# Fitting a nanobody to the helices of a tetratricopeptide repeat protein

The site on this tetratricopeptide repeat protein posed a problem of mixed chemistry. Its helices displayed phenylalanines, a leucine and a tyrosine close to arginine, glutamate and lysine. Covering greasy surface is generally favorable, but covering a charge strips away its water, a cost that has to be repaid by a suitable partner.

The target sequence: MSSRIETLRSFLEASPDDCFVRYGLAQEHVKAGADEAAIEEFQRILAIDPTYQAAYYHAGRAHQRLGQNSAAGDVFERGIEMSVTNGDPHARSELEAALAELPSSN

The starting binder, a 117-residue nanobody: QVQLVESGGGLVQSGDSLRLSCTASGRTLRNSITGWYRQAPGKRRELVADIFQDDRTGYADSVKGRFTISRDNTKDTVYLQMNSLKPEDTAVYYCNALIKSTLLEYWGKGTQVTVSS

Co-folded model of the target and the binder:
Amino acid sequence: MSSRIETLRSFLEASPDDCFVRYGLAQEHVKAGADEAAIEEFQRILAIDPTYQAAYYHAGRAHQRLGQNSAAGDVFERGIEMSVTNGDPHARSELEAALAELPSSN
Amino acid sequence: QVQLVESGGGLVQSGDSLRLSCTASGRTLRNSITGWYRQAPGKRRELVADIFQDDRTGYADSVKGRFTISRDNTKDTVYLQMNSLKPEDTAVYYCNALIKSTLLEYWGKGTQVTVSS
């Protein structure tokens, strides 16, 4: 039997633009501590569907774990804009809280 | 808020069968990626079986040929059929799902399976 990651990759060979499958692959990378690989997948999702709110949140958290606070902030802010567009106040609140957790640098 | 609910655990003898069920409150498991994990005392939680949105399945080597994961979309339920149970299968079994409608990963609270010799 293939690993979960190998199976998800095989789905993407057949359907490269399936954002849900790619999101699942990105989340497996997060669980494995492979934050750079996860970010690459989240960025691909957002290139395909820029309204994919969960990708902004999790990409920002991955940037944060890598110490990339400026990139995390940028992605959280874009997610906030998208959550307003989508009319999703719960997603907005979660993204605003995550943005507020970042270190204040002037 | 989505909660995954497991059922079907219990105490059985070696060689017996059990069928675990997992449902999601207020959401469907159609188009989800769902898995069964188990954790024995003092051990790390391990993936036992998973089922993908197109019903492709995967199994840990330790359960291949004995366990079968399946989905019944009319009941929005994912099952784990466990045959030829061994004392080594004793663990708390957890349902895990990445649900497409919410884009979030969920864990159930677990159901105990105990296999006596």

All structures and binding outcomes here were computed, and none was measured. Residues are numbered sequentially along each chain, without an antibody numbering scheme. A script chose the edits, making each mutant from the best binder so far, called the template.

## CDR2 and the target's first helix

The first mutant had leucines in place of Asp54 and Arg56, and glutamine in place of Glu105. Judged against the template, its predicted binding was greatly diminished. Asp54 and Arg56 had rested against target Phe11, with the arginine also hydrogen bonding to target Ser10, while Glu105 had formed a salt bridge with target Lys31. The mutant could not be placed reliably. Losing those polar partnerships may have hurt, but no single edit could be blamed.

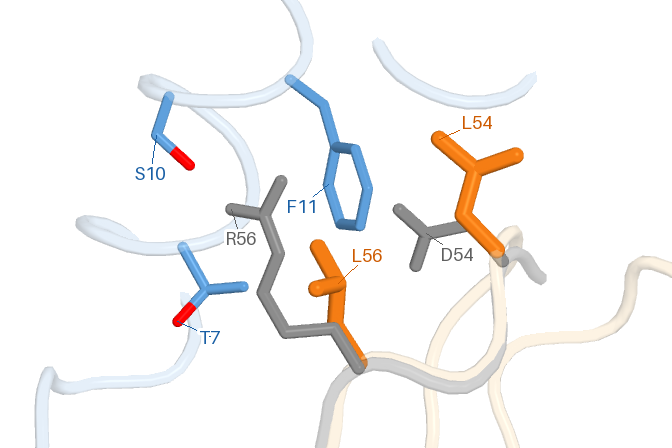
Leucines in place of Arg56 and Asp54, overlaid on the template's pose, with old side chains gray, new ones orange and target Thr7, Ser10 and Phe11 blue. Throughout, dashed lines are the polar contacts of just the one model drawn; the description keeps to bonds found in a majority of the models.

Adding isoleucine in place of Thr34 was expected to make binding little different. Either side chain only grazed target Arg4. Elsewhere, binder Tyr37 switched its hydrogen bond from target Arg4 to Glu28, among other rearrangements that apparently balanced out. The edit was not kept.

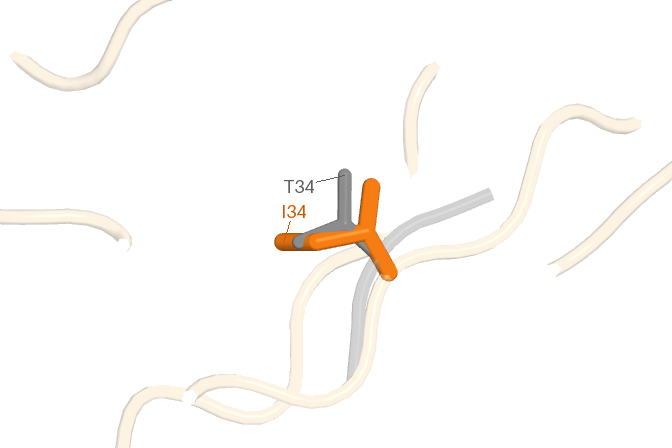
Isoleucine in place of Thr34, with no target residue near enough to draw.

## Around the target's Phe20 and Phe11

Put simply, serine in place of Asp50, tryptophan in place of Leu98 and methionine in place of Ile99 made the modelled binder stick less tightly. Asp50 had paired with target Arg4, Leu98 had lain against target Phe20 and Tyr23, and Ile99 had hardly reached the target. No dependable pose emerged, leaving the missing charge and the bulky tryptophan as plausible causes.

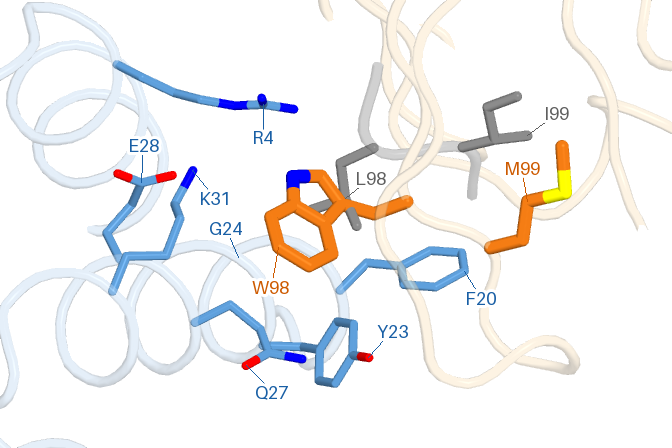
Tryptophan in place of Leu98 and methionine in place of Ile99, near target Phe20, Tyr23 and Gln27.

Next came phenylalanine in place of Ile33, leucine in place of Arg56 and tyrosine in place of Leu98. The direction of predicted binding was roughly level. Phe33 reached beyond target Phe20 to Leu8 and Val21. Tyr98 kept target Phe20, exchanged Tyr23 for Gln27 and hydrogen bonded to Glu28. However, Leu56 offered no bond to target Ser10, and binder Phe52 and Asp54 left target Phe11. Gains and losses seemed to cancel, and the template stayed.

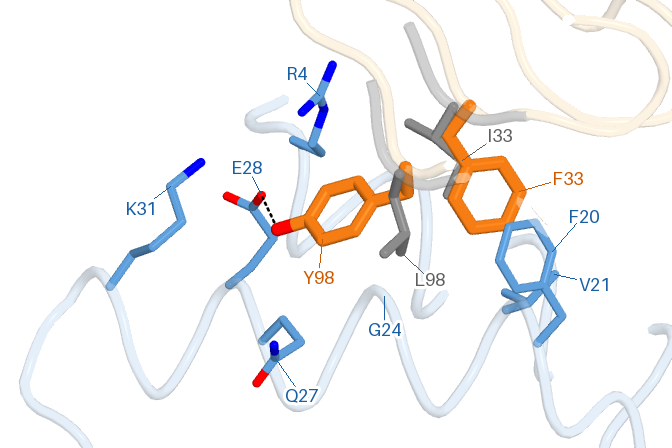
Tyrosine in place of Leu98 and phenylalanine in place of Ile33, near target Phe20, Val21, Gln27 and Glu28.

The mutant with glutamine in place of Ile33, isoleucine in place of Arg56 and tyrosine in place of Leu98 was predicted to engage the target far less strongly than the template. Its placement was uncertain. Because Tyr98 had been tolerated in the previous combination, suspicion fell on the polar glutamine, where isoleucine had met target Phe20, or on the branched Ile56.

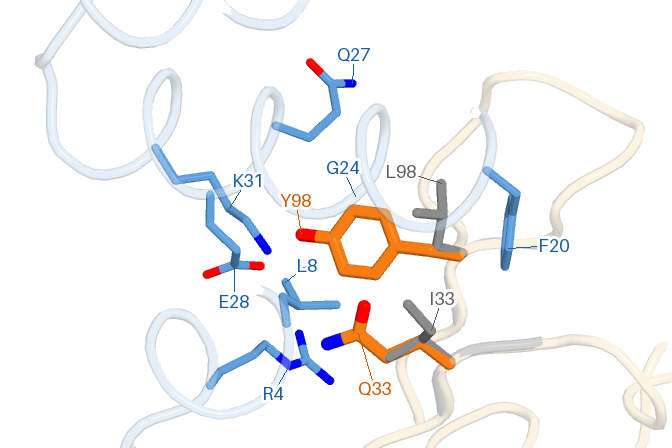
Tyrosine in place of Leu98 and glutamine in place of Ile33, overlaid on the template's pose near target Leu8, Phe20 and Glu28.

Judged against the template, tryptophan in place of Phe52, lysine in place of Arg56 and asparagine in place of Gly58 conferred much poorer computed binding. Phe52 had nestled among target Arg4, Thr7, Leu8 and Phe11, whereas Gly58 had no stable contact. A larger ring might have crowded that spot, though there was no trustworthy structure to show it.

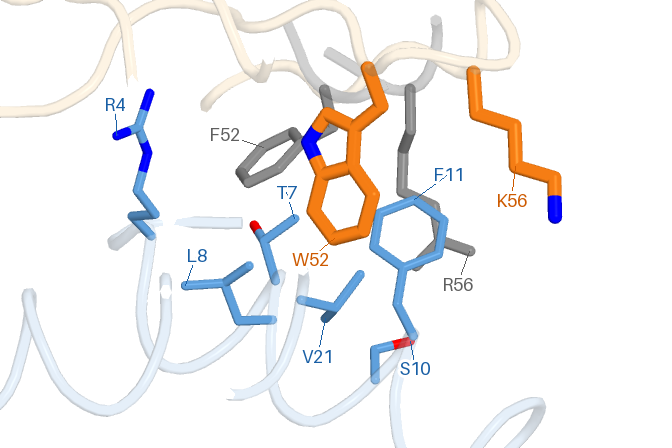
Tryptophan in place of Phe52 and lysine in place of Arg56, near target Thr7, Leu8, Ser10 and Phe11.

Adding glutamate in place of Gly35, tyrosine in place of Gln53 and aspartate in place of Glu105 was expected to make binding weaker. Gly35 had brushed target Arg4, and Gln53 had skimmed target Phe11 and Val21. Both positions gained bulk, while the shorter Asp105 may have struggled to reach target Lys31. With the pose unresolved, the cause remained open.

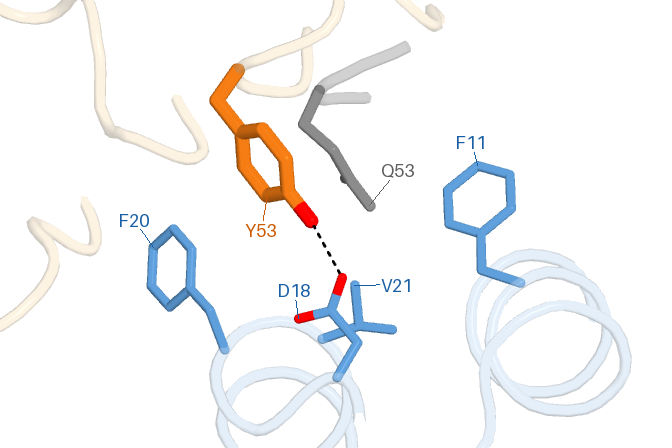
Tyrosine in place of Gln53, near target Phe11, Asp18, Phe20 and Val21.

Glycine in place of Leu98, on its own, made the modelled binder stick far less tightly. It removed the side chain that had covered target Phe20 and Tyr23, and no convincing pose remained. That hydrophobic contact probably mattered, although glycine could also have loosened the CDR3 loop.

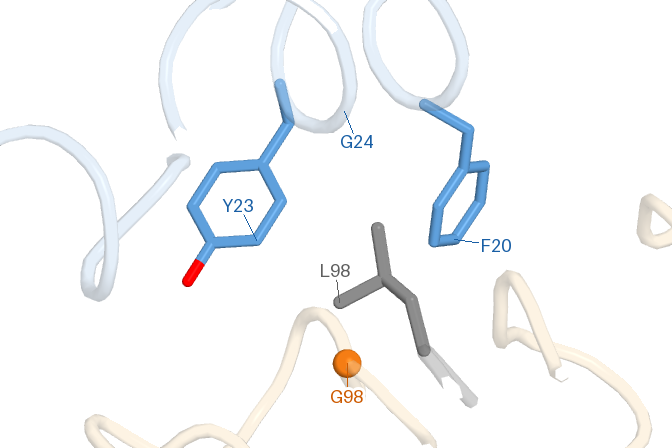
Glycine in place of Leu98, near target Phe20, Tyr23 and Gly24.

## The target's Ser10 and Arg4

With tyrosine in place of Arg56, the direction of predicted binding was sharply upward. Tyrosine preserved the hydrogen bond to target Ser10 and the contact with Phe11, and added packing against Thr7 and Ser10. A rigid ring with a polar tip seemed well suited to this partly greasy, partly polar stretch. Binder Tyr37, Leu47 and Gln53 also gained packing, while Phe52 and Asp54 lost some. This mutant became the template.

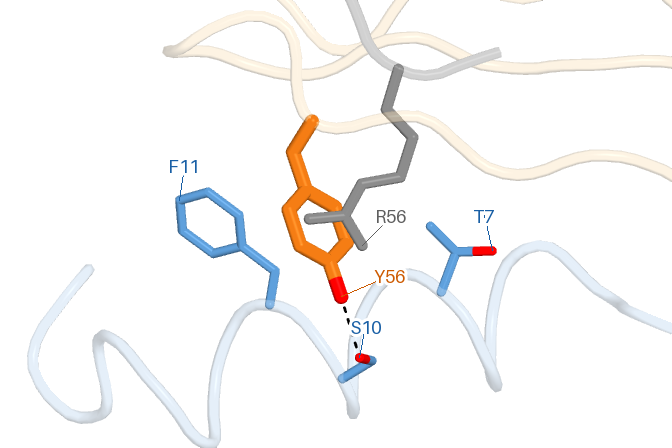
Tyrosine in place of Arg56, near target Thr7, Ser10 and Phe11.

The mutant with tyrosine in place of Asn96 was predicted to engage the target less strongly than the new template. Tyr96 retained the hydrogen bond to target Arg4 and added packing there. But binder Phe52 left target Thr7 and Leu8 for Phe20, and binder Leu47 lost target Ser3, suggesting that the local gain disturbed the wider fit.

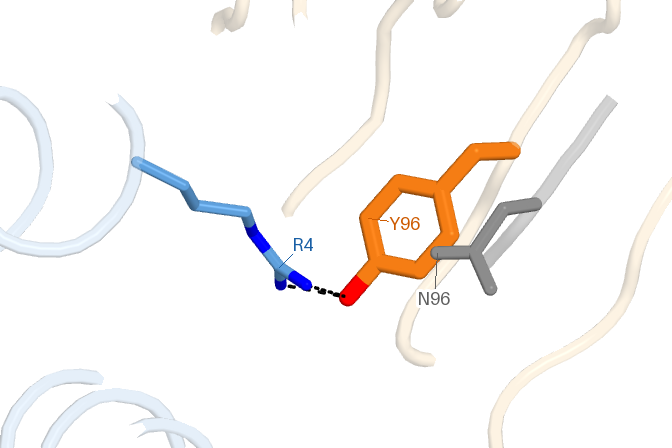
Tyrosine in place of Asn96, beside target Arg4.

## The loops across the aromatic patch

Judged against the template, phenylalanine in place of Ile99 conferred greatly diminished binding in the prediction. Like the isoleucine, the ring made only glancing contact around target Phe20. Binder Leu103 picked up target Tyr57, His58 and Ala91, while binder Tyr56 lost its hold on target Ser10. The cost may thus have been paid in another loop.

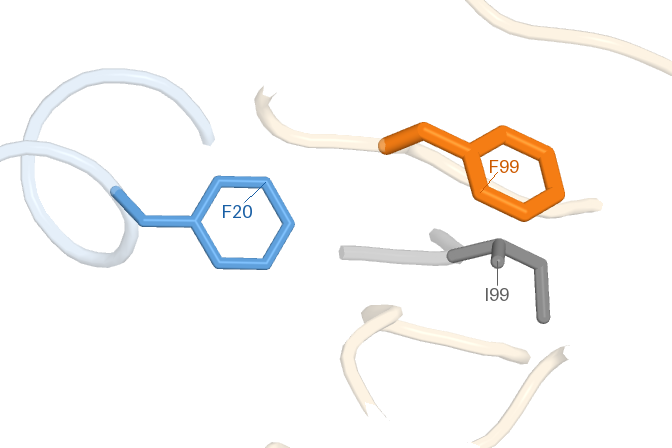
Phenylalanine in place of Ile99, beside target Phe20.

Adding proline in place of Gln53, phenylalanine in place of Tyr56 and glycine in place of Leu104 was expected to make binding much weaker. Phe56 still touched target Thr7 and Phe11 but had no hydroxyl for Ser10. Pro53 met target Phe20, giving up Phe11 and a hydrogen bond to Asp18, and Gly104 scarcely reached target Tyr23. The lost hydrogen bonds offered one explanation, and altered loop shapes another.

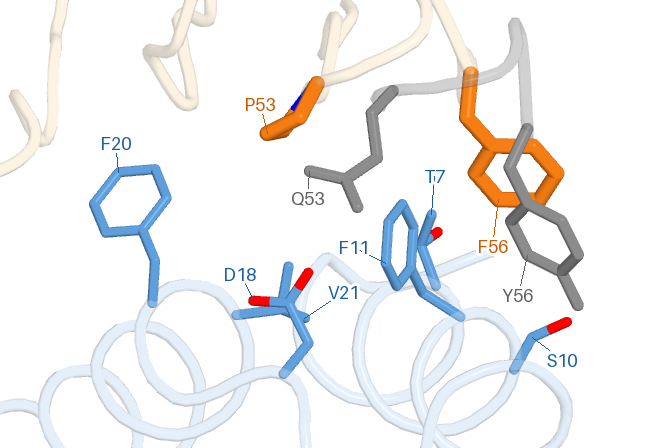
Phenylalanine in place of Tyr56 and proline in place of Gln53, near target Ser10, Phe11, Asp18 and Phe20.

Put simply, aspartate in place of Asn31, tyrosine in place of Phe52 and arginine in place of Leu98 made the modelled binder stick far less tightly. Asn31 had been peripheral, but the other edits brought a hydroxyl and a charge to positions facing target Leu8 and Phe20, respectively. Burying them could have been costly, though the pose was too uncertain to tell.

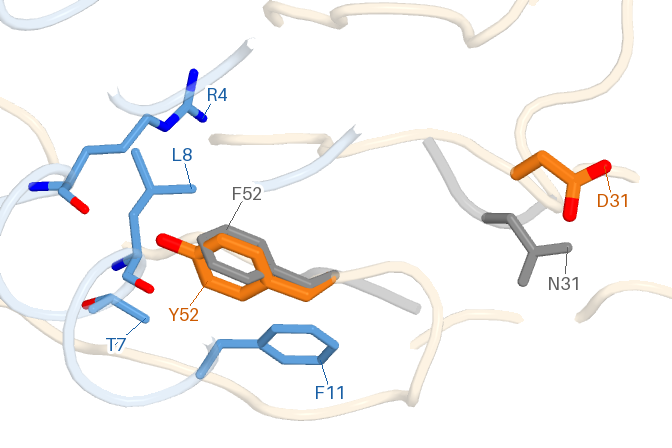
Tyrosine in place of Phe52 and aspartate in place of Asn31, overlaid on the template's pose with target Arg4, Thr7, Leu8 and Phe11.

With tryptophan in place of Phe52 as the only edit, predicted binding went steeply downward. The phenylalanine had fitted against target Thr7, Leu8 and Phe11, and the mutant found no reliable seat. Since tryptophan is also aromatic and largely hydrophobic, its size or shape was the likely problem.

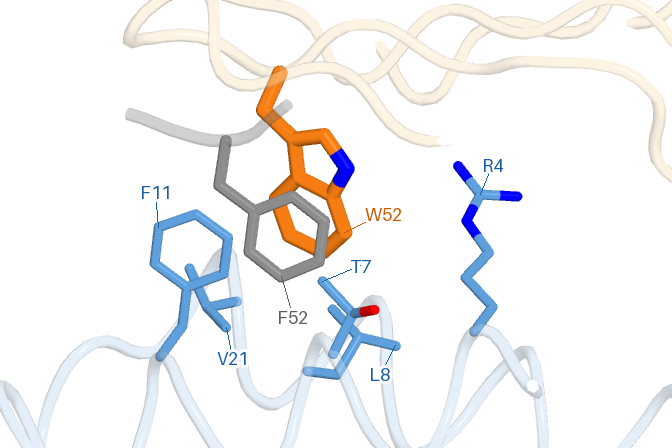
Tryptophan in place of Phe52, near target Thr7, Leu8, Phe11 and Val21.

The mutant with threonine in place of Ile33 was computed to engage the target far less strongly than the template. Isoleucine had pressed against target Phe20, which the smaller, more polar threonine only brushed. The binder shifted, and its Tyr37, Leu47 and Gln53 lost packing. Together with the earlier phenylalanine and glutamine combinations, this suggested a need for hydrophobic bulk at position 33.

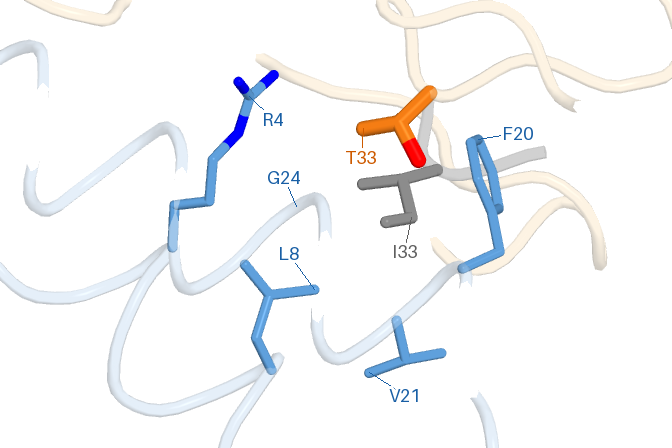
Threonine in place of Ile33, near target Arg4, Leu8, Phe20 and Val21.

## The target's Leu8 and the neighboring charges

Judged against the template, leucine in place of Phe52, tryptophan in place of Tyr59 and glutamate in place of Leu104 conferred improved predicted binding. Leu52 kept target Thr7, Leu8 and Phe11, and binder Ile33 now reached target Leu8 too. Trp59 merely grazed target Ser2, losing a backbone hydrogen bond, and position 104 still had no lasting contact. The compact leucine may have allowed a closer fit, but the contacts did not establish which edit helped. All three were carried into the template.

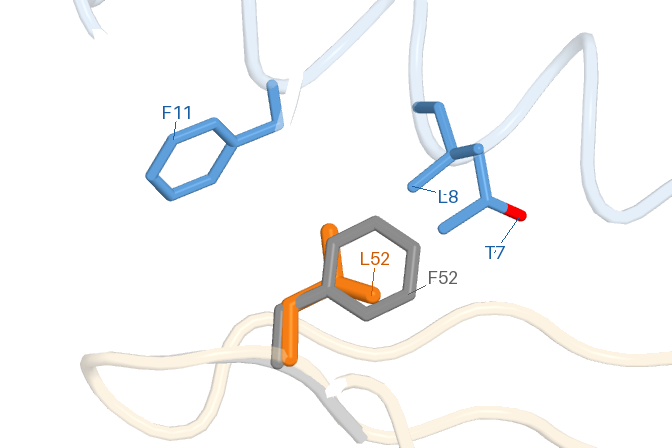
Leucine in place of Phe52, near target Thr7, Leu8 and Phe11.

Adding glutamate in place of Leu52, glycine in place of Asn96 and aspartate in place of Glu105 was expected to make binding much weaker. These edits put a charge at a hydrophobic contact, removed a side chain at a position bonded to target Arg4, and shortened the acid bridging target Arg4 and Lys31. Any could have contributed, and no credible pose was found.

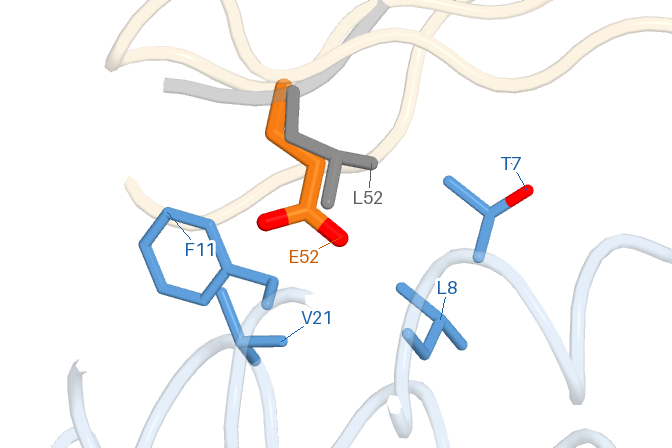
Glutamate in place of Leu52, overlaid on the template's pose near target Thr7, Leu8, Phe11 and Val21.

Glutamate in place of Gly35, serine in place of Gly58 and leucine in place of Lys100 made the modelled binder stick far less tightly. The glycines had lightly touched target Arg4 and Thr7, and Lys100 had leaned on target Phe20. The complex could not be modelled with confidence. Both mutants containing Glu35 fared poorly despite the nearby arginine, perhaps for lack of room, but that edit was never tested alone.

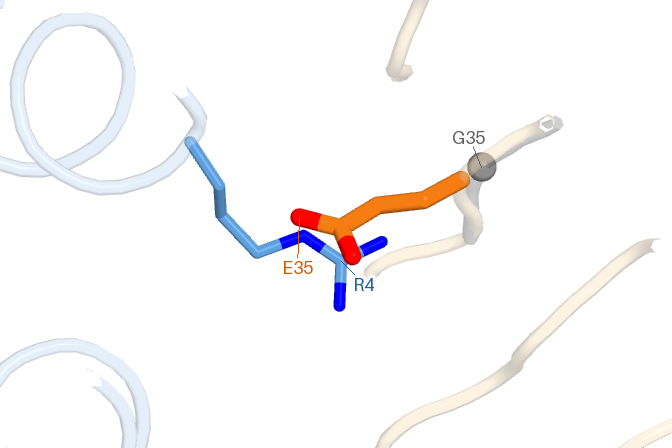
Glutamate in place of Gly35, overlaid on the template's pose beside target Arg4.

## The whole interface

The best design carried leucine in place of Phe52, tyrosine in place of Arg56, tryptophan in place of Tyr59 and glutamate in place of Leu104. Its predicted binding was far better than the starting nanobody's, and its interface was modelled confidently.

Its sequence: QVQLVESGGGLVQSGDSLRLSCTASGRTLRNSITGWYRQAPGKRRELVADILQDDYTGWADSVKGRFTISRDNTKDTVYLQMNSLKPEDTAVYYCNALIKSTLEEYWGKGTQVTVSS

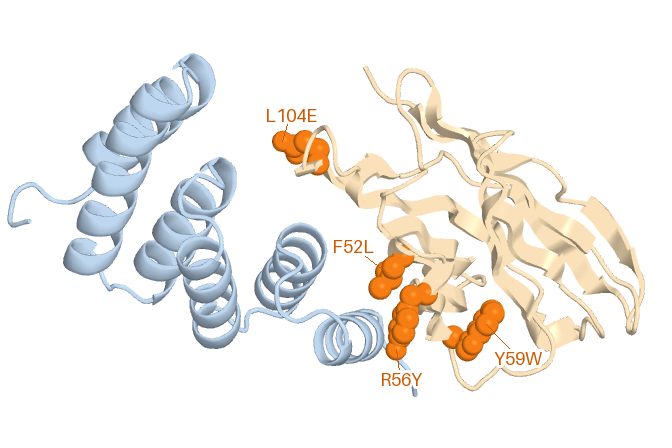
The final complex, with the target pale blue, the binder pale orange and side chains that differ from the start as orange spheres.

The predictions favored a hydrophobic center with polar partners around it. Binder Ile33 and Leu98 covered target Phe20, and single edits that shrank either were very costly. At binder position 52, leucine or phenylalanine suited target Thr7, Leu8 and Phe11. The clearest individual gain was tyrosine at binder position 56, which both lay along the helix and hydrogen bonded to target Ser10.

Around that center, the favored design met target Arg4 with binder Asp50, Asn96 and Glu105, target Lys31 with the same Glu105, and target Asp18 with binder Gln53. Most of these were edited only in combinations, so their individual worth was less certain. The predictions argued against tryptophan at binder position 52, tyrosine at 96 and phenylalanine at 99, and, more tentatively, against placing charges in the hydrophobic center.